# Designing an antibody Fv against a Fomitopsidaceae DRBM domain-containing protein

The target is a DRBM domain-containing protein from Fomitopsidaceae, possibly one domain of it: MSTNQDNKPISHWRMELNNIVQKNKALGEVKWDKDYSPHGHQGPWTAVVRINGVEYGTGQGSSKDAAREVAAKMAYEEVVRRLRGE

The starting Fv, numbered sequentially along each chain: VH: QVQLQQSGAELMKPGASVKISCKATGYNITDIDMAWVKQRPGHGLEWIGEIDPEDGRINYNEKFKGKATFTADTSSNTAYMQLSSLTSEDSAVYYCARGNDNSTSLAYWGQGTTLTVSS VL: DIQMTQTTSSLSASLGDRVTISCRASQDIEYLLNWYQQKPDGTVKLLIYYGASLQSGVPSRFSGSGSGTDYSLTISNLEQEDIATYFCQQSDDSGSTFGGGTKLEIK

Predicted starting complex, target first:
């Protein structure tokens, strides 16, 4: 289970992604592509998150919120990886 | 620069319908959802609903179903809200507001359109 | 259906003060909470999203905090331009609800 910088379990990945990026301003800004569903409003939804124009995460879910949480988790883990050994 | 320019104030009689426009400049309205908000004096802000202008998907606040109708014209980069069967309770300032690219927050607001419904 | 409550409808403070405005949700809203400033002329601006994320271009004297059902907007070093009404908003995929607003005046 991933943890934030305070070693707590993470359950709000979009908020935690914003927090870690704001604490590490050299990374740039968090930006989201428009969420996409090929089947109108029924999903699955695809979300893509970028930091300074670079894709850090993508995710799918049954809702826009769910897809963004998956993408944010991937992006958070990529930020941590880059900060640790990059 | 993102701007939302709304149509001017309206004075209407009960039972009529009115259509409020919201013209966007500085971005393409198909990029992000457009929301509509009602503000009556003493009643704060009420979310009426939102439209995705790309495909016409609409999510109405249940309170406003049958009252409000959203449309969008992508060729003129303009969103519309029609209010039907007007009553004095529809007297308010109405705002359009663009979503944020981080989704559900409302990053840019129009200047508001005052609607007065009186006999 | 989520209810958003701002129990303080108005407050007065002096220039340079630190002011805290509270907002309570009827259920856990998981940081899906935004703050807006409405100036007396009706102009509305987004200040804070996701409970604590600062919108681009908003002065750093604004900050958001809280979790679960209880959220706060803090304005440090109050300035004349901060005269406004402040609204909280819960928003998710299914819809949105605003708080009743808190009017801030400078004594």
């Amino acid at each position: 289970m991933s943890t934030n910088q305070d070693n707590k379990p993470i359950s709000h990945w979009r908020m935690e992604l914003n927090n870690i990026v704001q604490k590490n301003k050299a990374l740039g800004e968090v930006k989201w592509d428009k969420d996409y569903s090929p089947h109108g409003h029924q999903g699955p939804w695809t979300a893509v998150v970028r930091i300074n124009g670079v894709e850090y995460g993508t995710g799918q879910g049954s809702s826009k919120d769910a897809a963004r949480e998956v993408a944010a988790k991937m992006a958070y883990e990529e930020v941590v990886r880059r900060l640790r050994g990059e | 620069q993102v701007q939302l320019q709304q149509s001017g104030a309206e004075l209407m009689k009960p039972g009529a319908s009115v259509k409020i426009s919201c013209k966007a400049t500085g971005y393409n309205i198909t990029d992000i959802d457009m929301a509509w908000v009602k503000q009556r004096p003493g009643h704060g802000l009420e979310w009426i609903g939102e439209i995705d202008p790309e495909d016409g998907r609409i999510n109405y606040n249940e309170k406003f179903k049958g009252k409000a109708t959203f449309t969008a014209d992508t060729s003129s980069n303009t969103a519309y809200m029609q209010l039907s069967s007007l009553t004095s309770e529809d007297s308010a300032v109405y705002y359009c507001a663009r979503g944020n690219d981080n989704s559900t927050s409302l990053a840019y607001w129009g200047q508001g359109t005052t609607l007065t419904v009186s006999s | 259906d989520i209810q958003m409550t701002q129990t303080t409808s108005s407050l007065s403070a002096s220039l340079g003060d630190r002011v805290t405005i509270s907002c309570r949700a009827s259920q856990d809203i998981e940081y899906l909470l935004n703050w807006y400033q409405q100036k007396p002329d009706g102009t509305v601006k987004l200040l804070i999203y996701y409970g604590a994320s600062l919108q681009s271009g908003v002065p750093s004297r604004f900050s958001g905090s809280g979790s679960g059902t209880d959220y706060s907007l803090t304005i440090s070093n109050l300035e004349q331009e901060d005269i406004a009404t402040y609204f909280c908003q819960q928003s998710d995929d299914s819809g949105s609800t605003f708080g009743g607003g808190t009017k801030l005046e400078i004594k």

All structures and binding changes here come from a prediction model, and none was measured in the lab.

## Round 1

VH p.Asp31Glu with VL p.Tyr49Thr ranks about level with the starting design, which remains the reference. Old and new side chains alike only graze the target, CDR-H1 position 31 at Lys34 and VL framework position 49 at Asn18. VL Ser53 loses its hydrogen bond to target Asn18 and VH Asp101 gains packing on target Trp32, with no evident net effect.

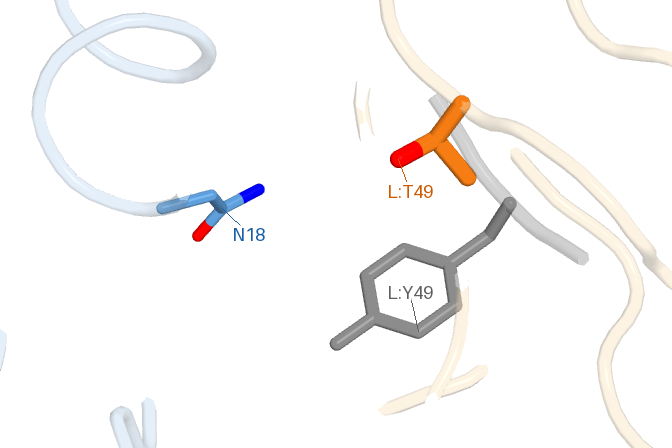
VL p.Tyr49Thr beside target Asn18, with the old side chain gray, the new one orange and the target blue. Throughout, dashed lines are the polar contacts of just the one model drawn; only those that persist from model to model count as bonds in the text.

## Round 2

Pairing VH p.Asp55Asn with VH p.Arg57Val, both in CDR-H2, leaves the prediction essentially unmoved, and the reference stands. Position 55 gives up a faint contact with target Gly40 and His41. Valine packs on His41 as arginine did, without placing a positive charge near target Lys64, but that relief brings the pair no visible benefit.

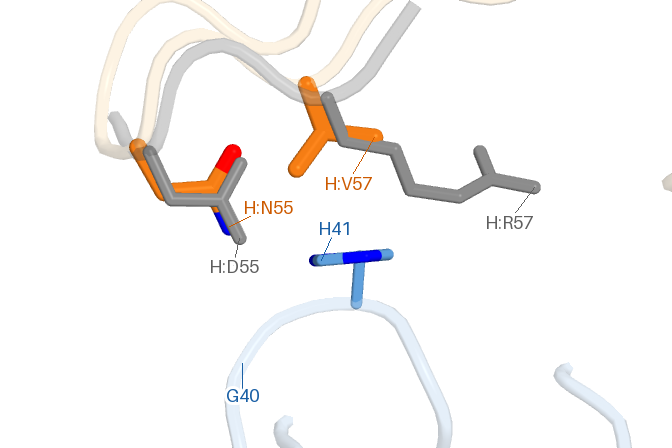
VH p.Arg57Val and p.Asp55Asn with target Gly40 and His41.

## Round 3

VH p.Asp55Gln plus VL p.Tyr50Glu comes out behind in the prediction and is dropped. The model cannot place this variant reliably, so its contacts are unknown. In the reference, Tyr50 of CDR-L2 hydrogen-bonds to and packs against Arg14 on a target helix. Since VH position 55 has already tolerated an amide, the lost ring is the likelier cause.

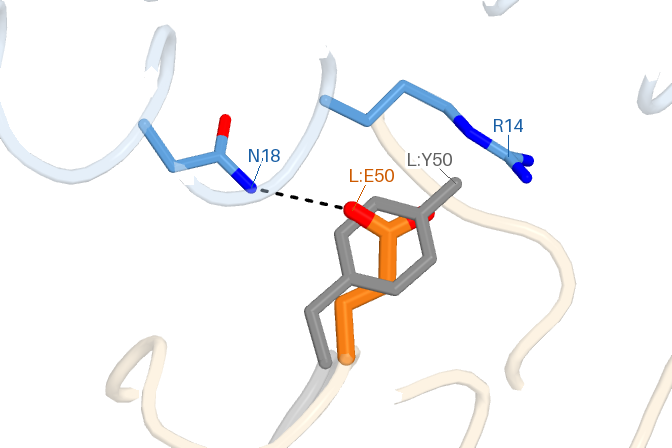
VL p.Tyr50Glu with target Arg14 and Asn18.

## Round 4

With VH p.Asp31Gln, VH p.Asp101Ile, VL p.Ser53His and VL p.Asp92Met, the Fv is far less likely to bind, by the model, and the reference holds. Again there is no trustworthy pose. VH Asp31 and VL Asp92 were peripheral, but Asp101 in CDR-H3 formed a salt bridge with target Lys31, which isoleucine cannot make, and VL Ser53 hydrogen-bonded to target Asn18. Either loss could contribute.

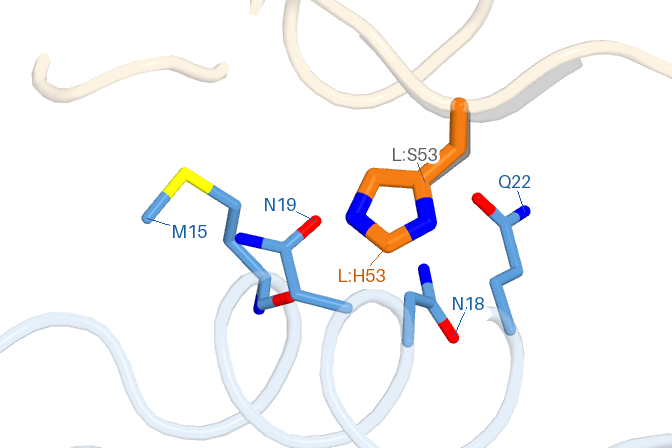
VL p.Ser53His, laid onto the earlier design's pose, with target Met15, Asn18, Asn19 and Gln22.

## Round 5

The combination of VH p.Thr30Leu, VH p.Ile32Val, VH p.Asn102Phe and VL p.Asp93Thr ranks worse and is set aside. VH position 30 loses its backbone hydrogen bond to target Lys34, and Val32 slips out of contact. In CDR-L3, Asp93 hydrogen-bonded to target Ser63 and the backbone of Lys64 and Asp65. Threonine stays against Lys64 and Asp65 and bonds to the latter, but gives up that network. New packing of VH Phe102 on target Trp32 apparently does not compensate.

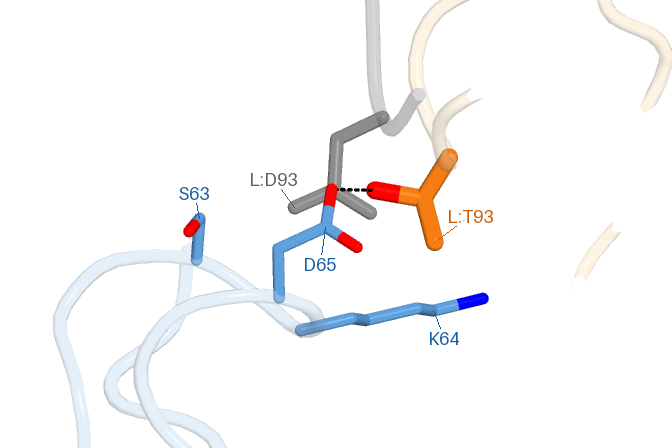
VL p.Asp93Thr with target Ser63, Lys64 and Asp65.

## Round 6

VH p.Ile32Val together with VL p.Tyr50Trp falls behind the reference in the prediction and is not kept. Valine again loses the light touch on target Lys34. Tryptophan spreads over target Arg14, Met15 and Asn18 without the hydrogen bond to Arg14, while VL Ser53 and Asp93 lose their bonds to target Asn18 and Ser63. The larger ring may unsettle the light chain's fit, though the valine could share the blame.

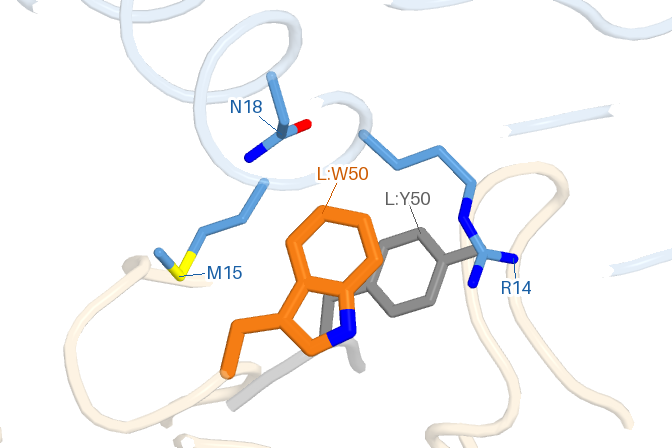
VL p.Tyr50Trp with target Arg14, Met15 and Asn18.

## Round 7

VH p.Glu54Asp and VL p.Tyr50Gln together rank worse, leaving the reference in place. The shorter acid in CDR-H2 still lies against target Lys34 but no longer makes the salt bridge. Glutamine hydrogen-bonds to target Asn18 and leaves Arg14. Reach may matter at the first site and a flat aromatic face at the second.

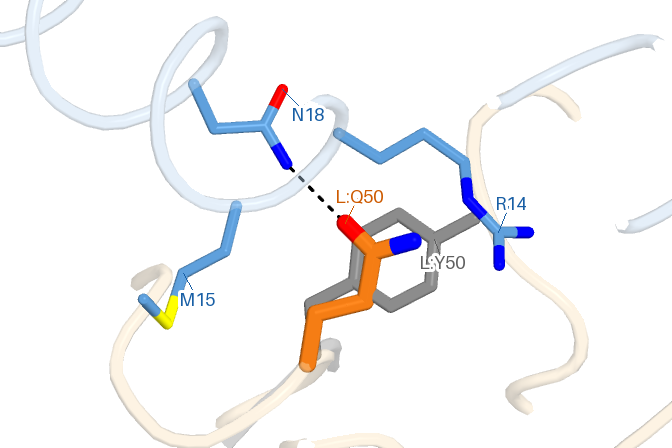
VL p.Tyr50Gln with target Arg14, Met15 and Asn18.

## Round 8

For VH p.Asp33Asn with VL p.Leu54Ile, the model sees little difference, so neither is adopted. Neutralizing CDR-H1 position 33 removes its salt bridge to target Lys64, while VL position 54 goes from brushing target Gln22 to hydrogen-bonding it through the backbone. Either the salt bridge is worth little or the two effects cancel.

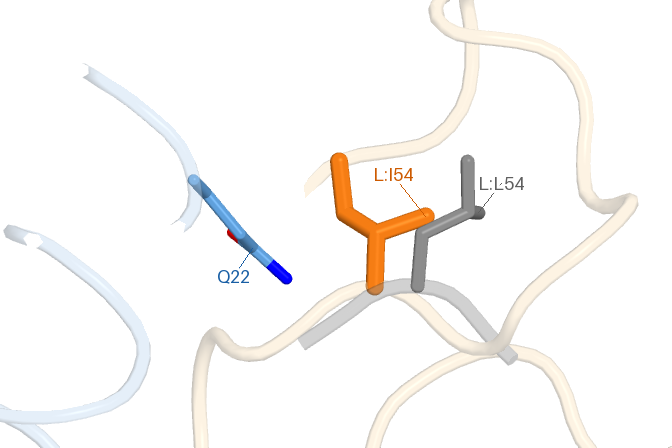
VL p.Leu54Ile with target Gln22.

## Round 9

VH p.Ile32Arg with VH p.Gly99Ala comes out far ahead in the prediction and becomes the reference. Isoleucine only skimmed target Lys34, whereas arginine hydrogen-bonds to the backbone of target Trp32, in a strand. CDR-H3 settles along that strand too: Asp101 packs on target Lys31 and pairs backbone to backbone with Trp32, and Asn102 packs on target Val30.

An exposed strand edge offers free hydrogen-bonding groups, and satisfying them probably explains the gain, which comes despite VL Tyr50 losing its bond to target Arg14. VH Ala99 makes no lasting contact but may stiffen the loop, so the credit belongs to the pair.

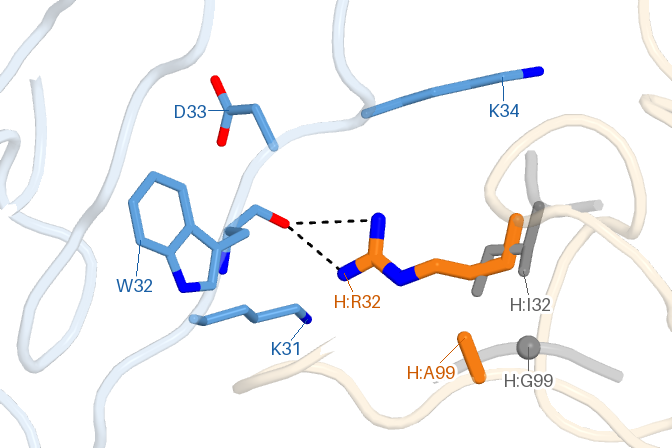
VH p.Ile32Arg and p.Gly99Ala with target Lys31, Trp32, Asp33 and Lys34.

## Round 10

Adding VH p.Asn102Glu and VH p.Thr104Glu in CDR-H3 makes the Fv more likely to bind, by the model, and both are carried forward. Thr104 hardly reached target Arg68; glutamate packs against it and forms salt bridges with both Arg14 and Arg68. Glu102 looks less comfortable, exchanging packing on target Val30 for a place near the like-charged target Glu29. The contacts point to Glu104 as the useful change, although it is not tested alone.

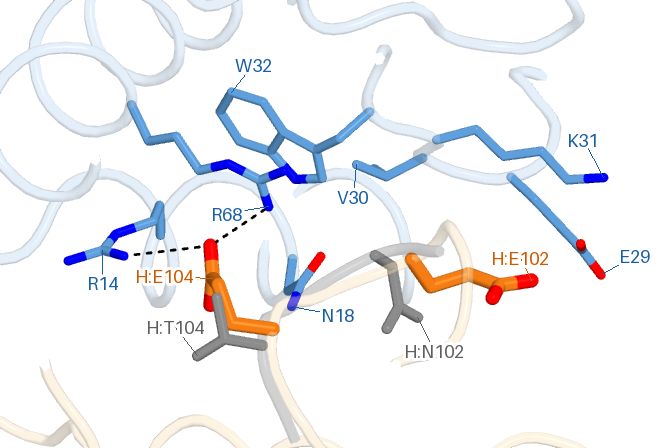
VH p.Asn102Glu and p.Thr104Glu with target Arg14, Glu29, Val30 and Arg68.

## Round 11

VH p.Asp101Ala combined with VL p.Tyr50Phe ranks far worse, and both are discarded. Alanine packs on target Trp32, but the backbone pairing and the Lys31 contact are gone. CDR-H3 rearranges, and VH Glu104 loses its salt bridge to target Arg14. Phenylalanine, lacking only the hydroxyl, packs on target His12 and Arg14 where tyrosine covered Arg14, Met15 and Asn18. The disrupted strand pairing seems the larger loss.

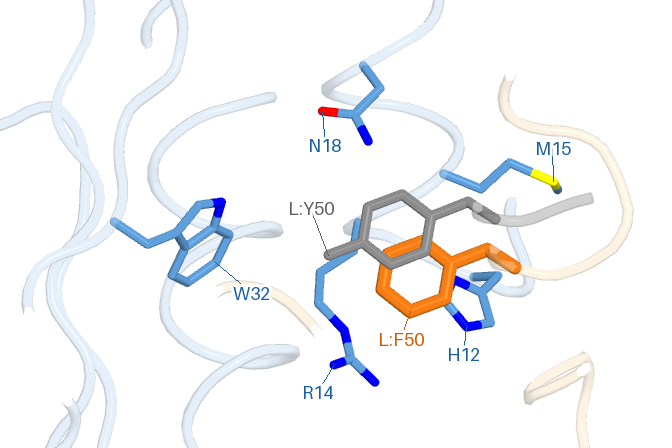
VL p.Tyr50Phe with target His12, Arg14, Met15, Asn18 and Trp32.

## Round 12

A variant carrying VH p.Asp31Glu, VL p.Tyr50Ser, VL p.Asp92Gly and VL p.Asp93Glu lands far behind in the prediction, so the reference is retained. VH 31 and VL 92 remain marginal. Serine scarcely reaches target Met15, leaving the helix without its aromatic cover. VL Glu93 keeps a bond to the backbone of target Lys64 but loses those to Ser63 and Asp65, suggesting that aspartate's length matters. VH Glu104 also parts from target Arg14.

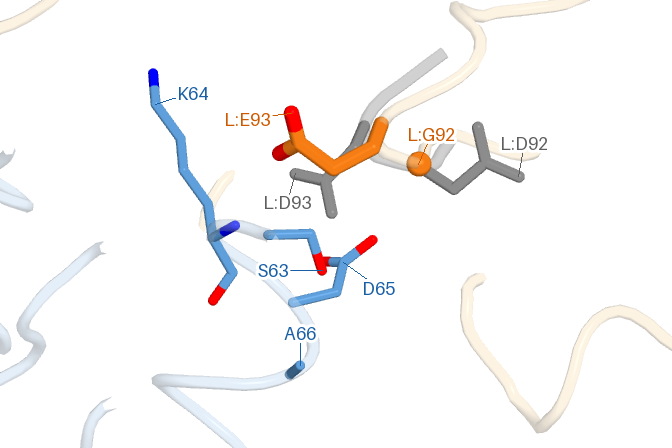
VL p.Asp93Glu and p.Asp92Gly with target Ser63, Lys64, Asp65 and Ala66.

## Round 13

With VH p.Asp31Trp and VH p.Asp101Gln, predicted binding becomes far less likely, and neither is kept. Even tryptophan at position 31 only brushes target Lys34. Gln101 behaves like the alanine, packing on target Trp32 without the backbone pairing, and VH Glu104 again loses target Arg14. Seeing this with VL Tyr50 intact suggests that Asp101 holds CDR-H3 in register on the strand.

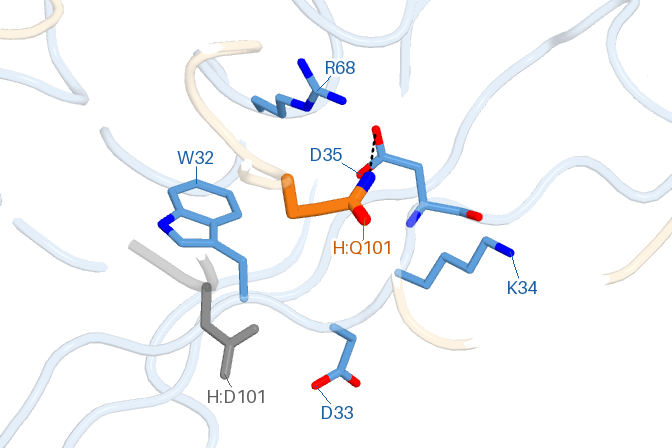
VH p.Asp101Gln with target Trp32, Lys34 and Arg68, the old binder laid onto the new pose.

## Round 14

VH p.Arg32Trp alongside VL p.Glu30Asp ranks far worse and is not taken forward. Tryptophan makes only glancing contact with target Trp32 and Lys34, forfeiting arginine's hydrogen bond to the strand backbone. In CDR-L1, Asp30 exchanges packing and a backbone bond for a side-chain bond to target His12. That looks like the milder change, making the missing arginine the probable cause.

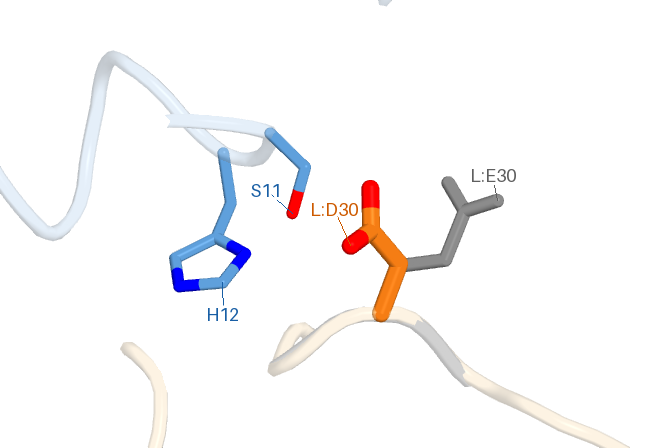
VL p.Glu30Asp with target Ser11 and His12.

## Round 15

The model puts VL p.Tyr49Thr with VL p.Ser53Asp far behind the reference, which stays. Both old residues lay loosely against the target helix around Asn18 and Gln22. Thr49 loses contact, while Asp53 packs on target Met15 and hydrogen-bonds to Asn18. The pose shifts, however, and VH Asp101 loses its hold on target Lys31 and Trp32, so a local gain seems to cost the strand pairing. Thr49 was tolerated in round 1, but on a different background.

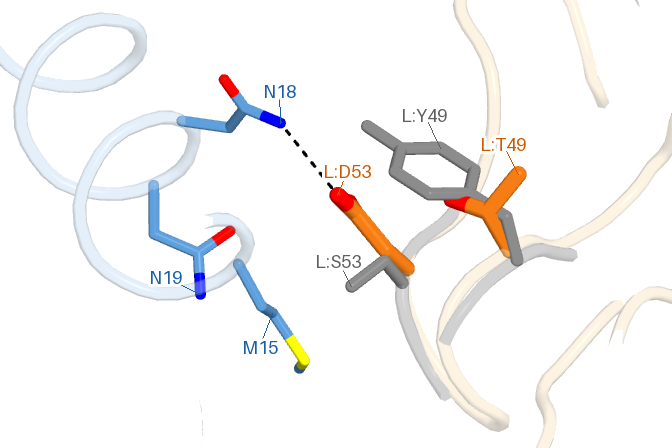
VL p.Ser53Asp and p.Tyr49Thr with target Met15, Asn18 and Asn19, the old binder laid onto the new pose.

## Round 16

VH p.Asp31Arg plus VL p.Tyr49Arg ranks far worse, and the reference is unchanged. Like the residues they replace, the arginines only graze the target, at Lys34 and Asn18 respectively, so their own contacts do not explain the drop. VH Asp101 again comes away from target Lys31 and the Trp32 backbone. Extra positive charge may be unwelcome on this lysine- and arginine-rich face.

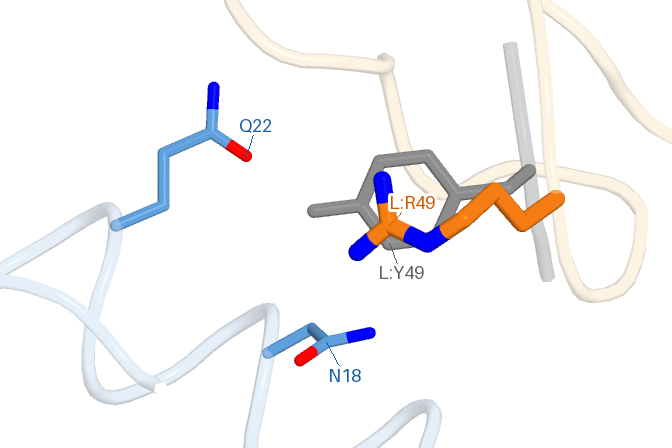
VL p.Tyr49Arg with target Asn18 and Gln22.

## Round 17

Together, VH p.Asp55Ser, VH p.Asn100Ser, VL p.Glu30Asp and VL p.Ala52Ile come out ahead in the prediction and form the new reference. Alanine in CDR-L2 made no stable contact, whereas isoleucine packs on target Met15 and Asn19, a plausible hydrophobic gain. VL Asp30 both bonds to and packs on target His12, and its presence here supports blaming the tryptophan in round 14.

VH Ser55 gives up a hydrogen bond to target His41, and VH position 100 stays out of contact. VH Glu102 gains a backbone bond to target Trp32, and VL Tyr49 a bond to target Asn18. No single change can be credited.

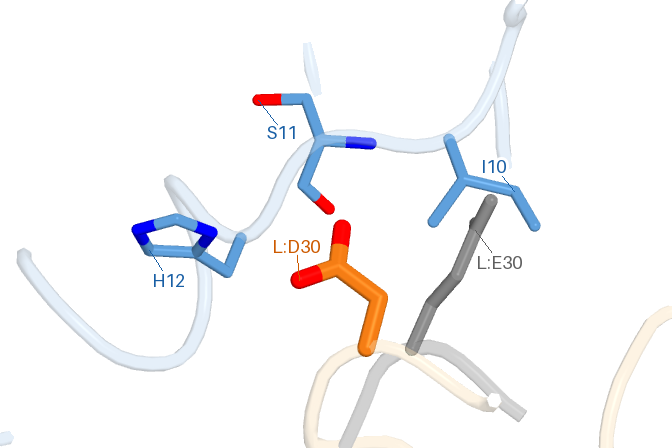
VL p.Glu30Asp with target Ile10, Ser11 and His12.

## The best design and what the target wants

The round 17 design is the best overall, ranking far better than the start with a confidently predicted interface. It carries VH p.Ile32Arg, p.Asp55Ser, p.Gly99Ala, p.Asn100Ser, p.Asn102Glu and p.Thr104Glu, and VL p.Glu30Asp and p.Ala52Ile.

Its sequence: VH: QVQLQQSGAELMKPGASVKISCKATGYNITDRDMAWVKQRPGHGLEWIGEIDPESGRINYNEKFKGKATFTADTSSNTAYMQLSSLTSEDSAVYYCARASDESESLAYWGQGTTLTVSS VL: DIQMTQTTSSLSASLGDRVTISCRASQDIDYLLNWYQQKPDGTVKLLIYYGISLQSGVPSRFSGSGSGTDYSLTISNLEQEDIATYFCQQSDDSGSTFGGGTKLEIK

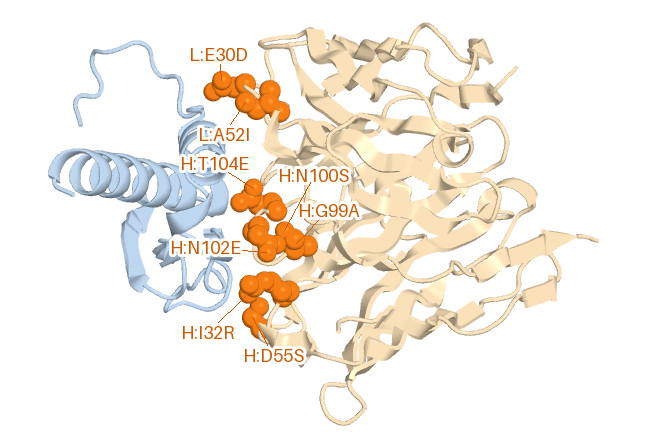
The whole final complex, target pale blue and binder pale orange, with side chains that differ from the start as orange spheres.

Above all, the predictions favor hydrogen bonds to the target's strand backbone at Trp32, supplied by a long donor, arginine, at VH 32 and the backbone of VH Asp101. They also favor acids that reach the basic residues: VH Glu104 between target Arg14 and Arg68, and VH Asp52 and Glu54 at target Lys34.

On the light chain, the model prefers tyrosine at VL 50 over target Arg14, Met15 and Asn18, and accommodates isoleucine at VL 52 against Met15 and Asn19. A short acid suits VL 93, bonding to target Ser63 and the backbone of Lys64 and Asp65 despite the nearby like charge. VH 55 and 57 appear more forgiving.

The predictions argue against replacing VH Asp101, VL Tyr50 or VL Asp93, against swapping VH Arg32 for an aromatic ring, and against arginines at VH 31 and VL 49, though these inferences all come from combined changes. New contacts at the helix are unlikely to pay if they pull CDR-H3 off the strand.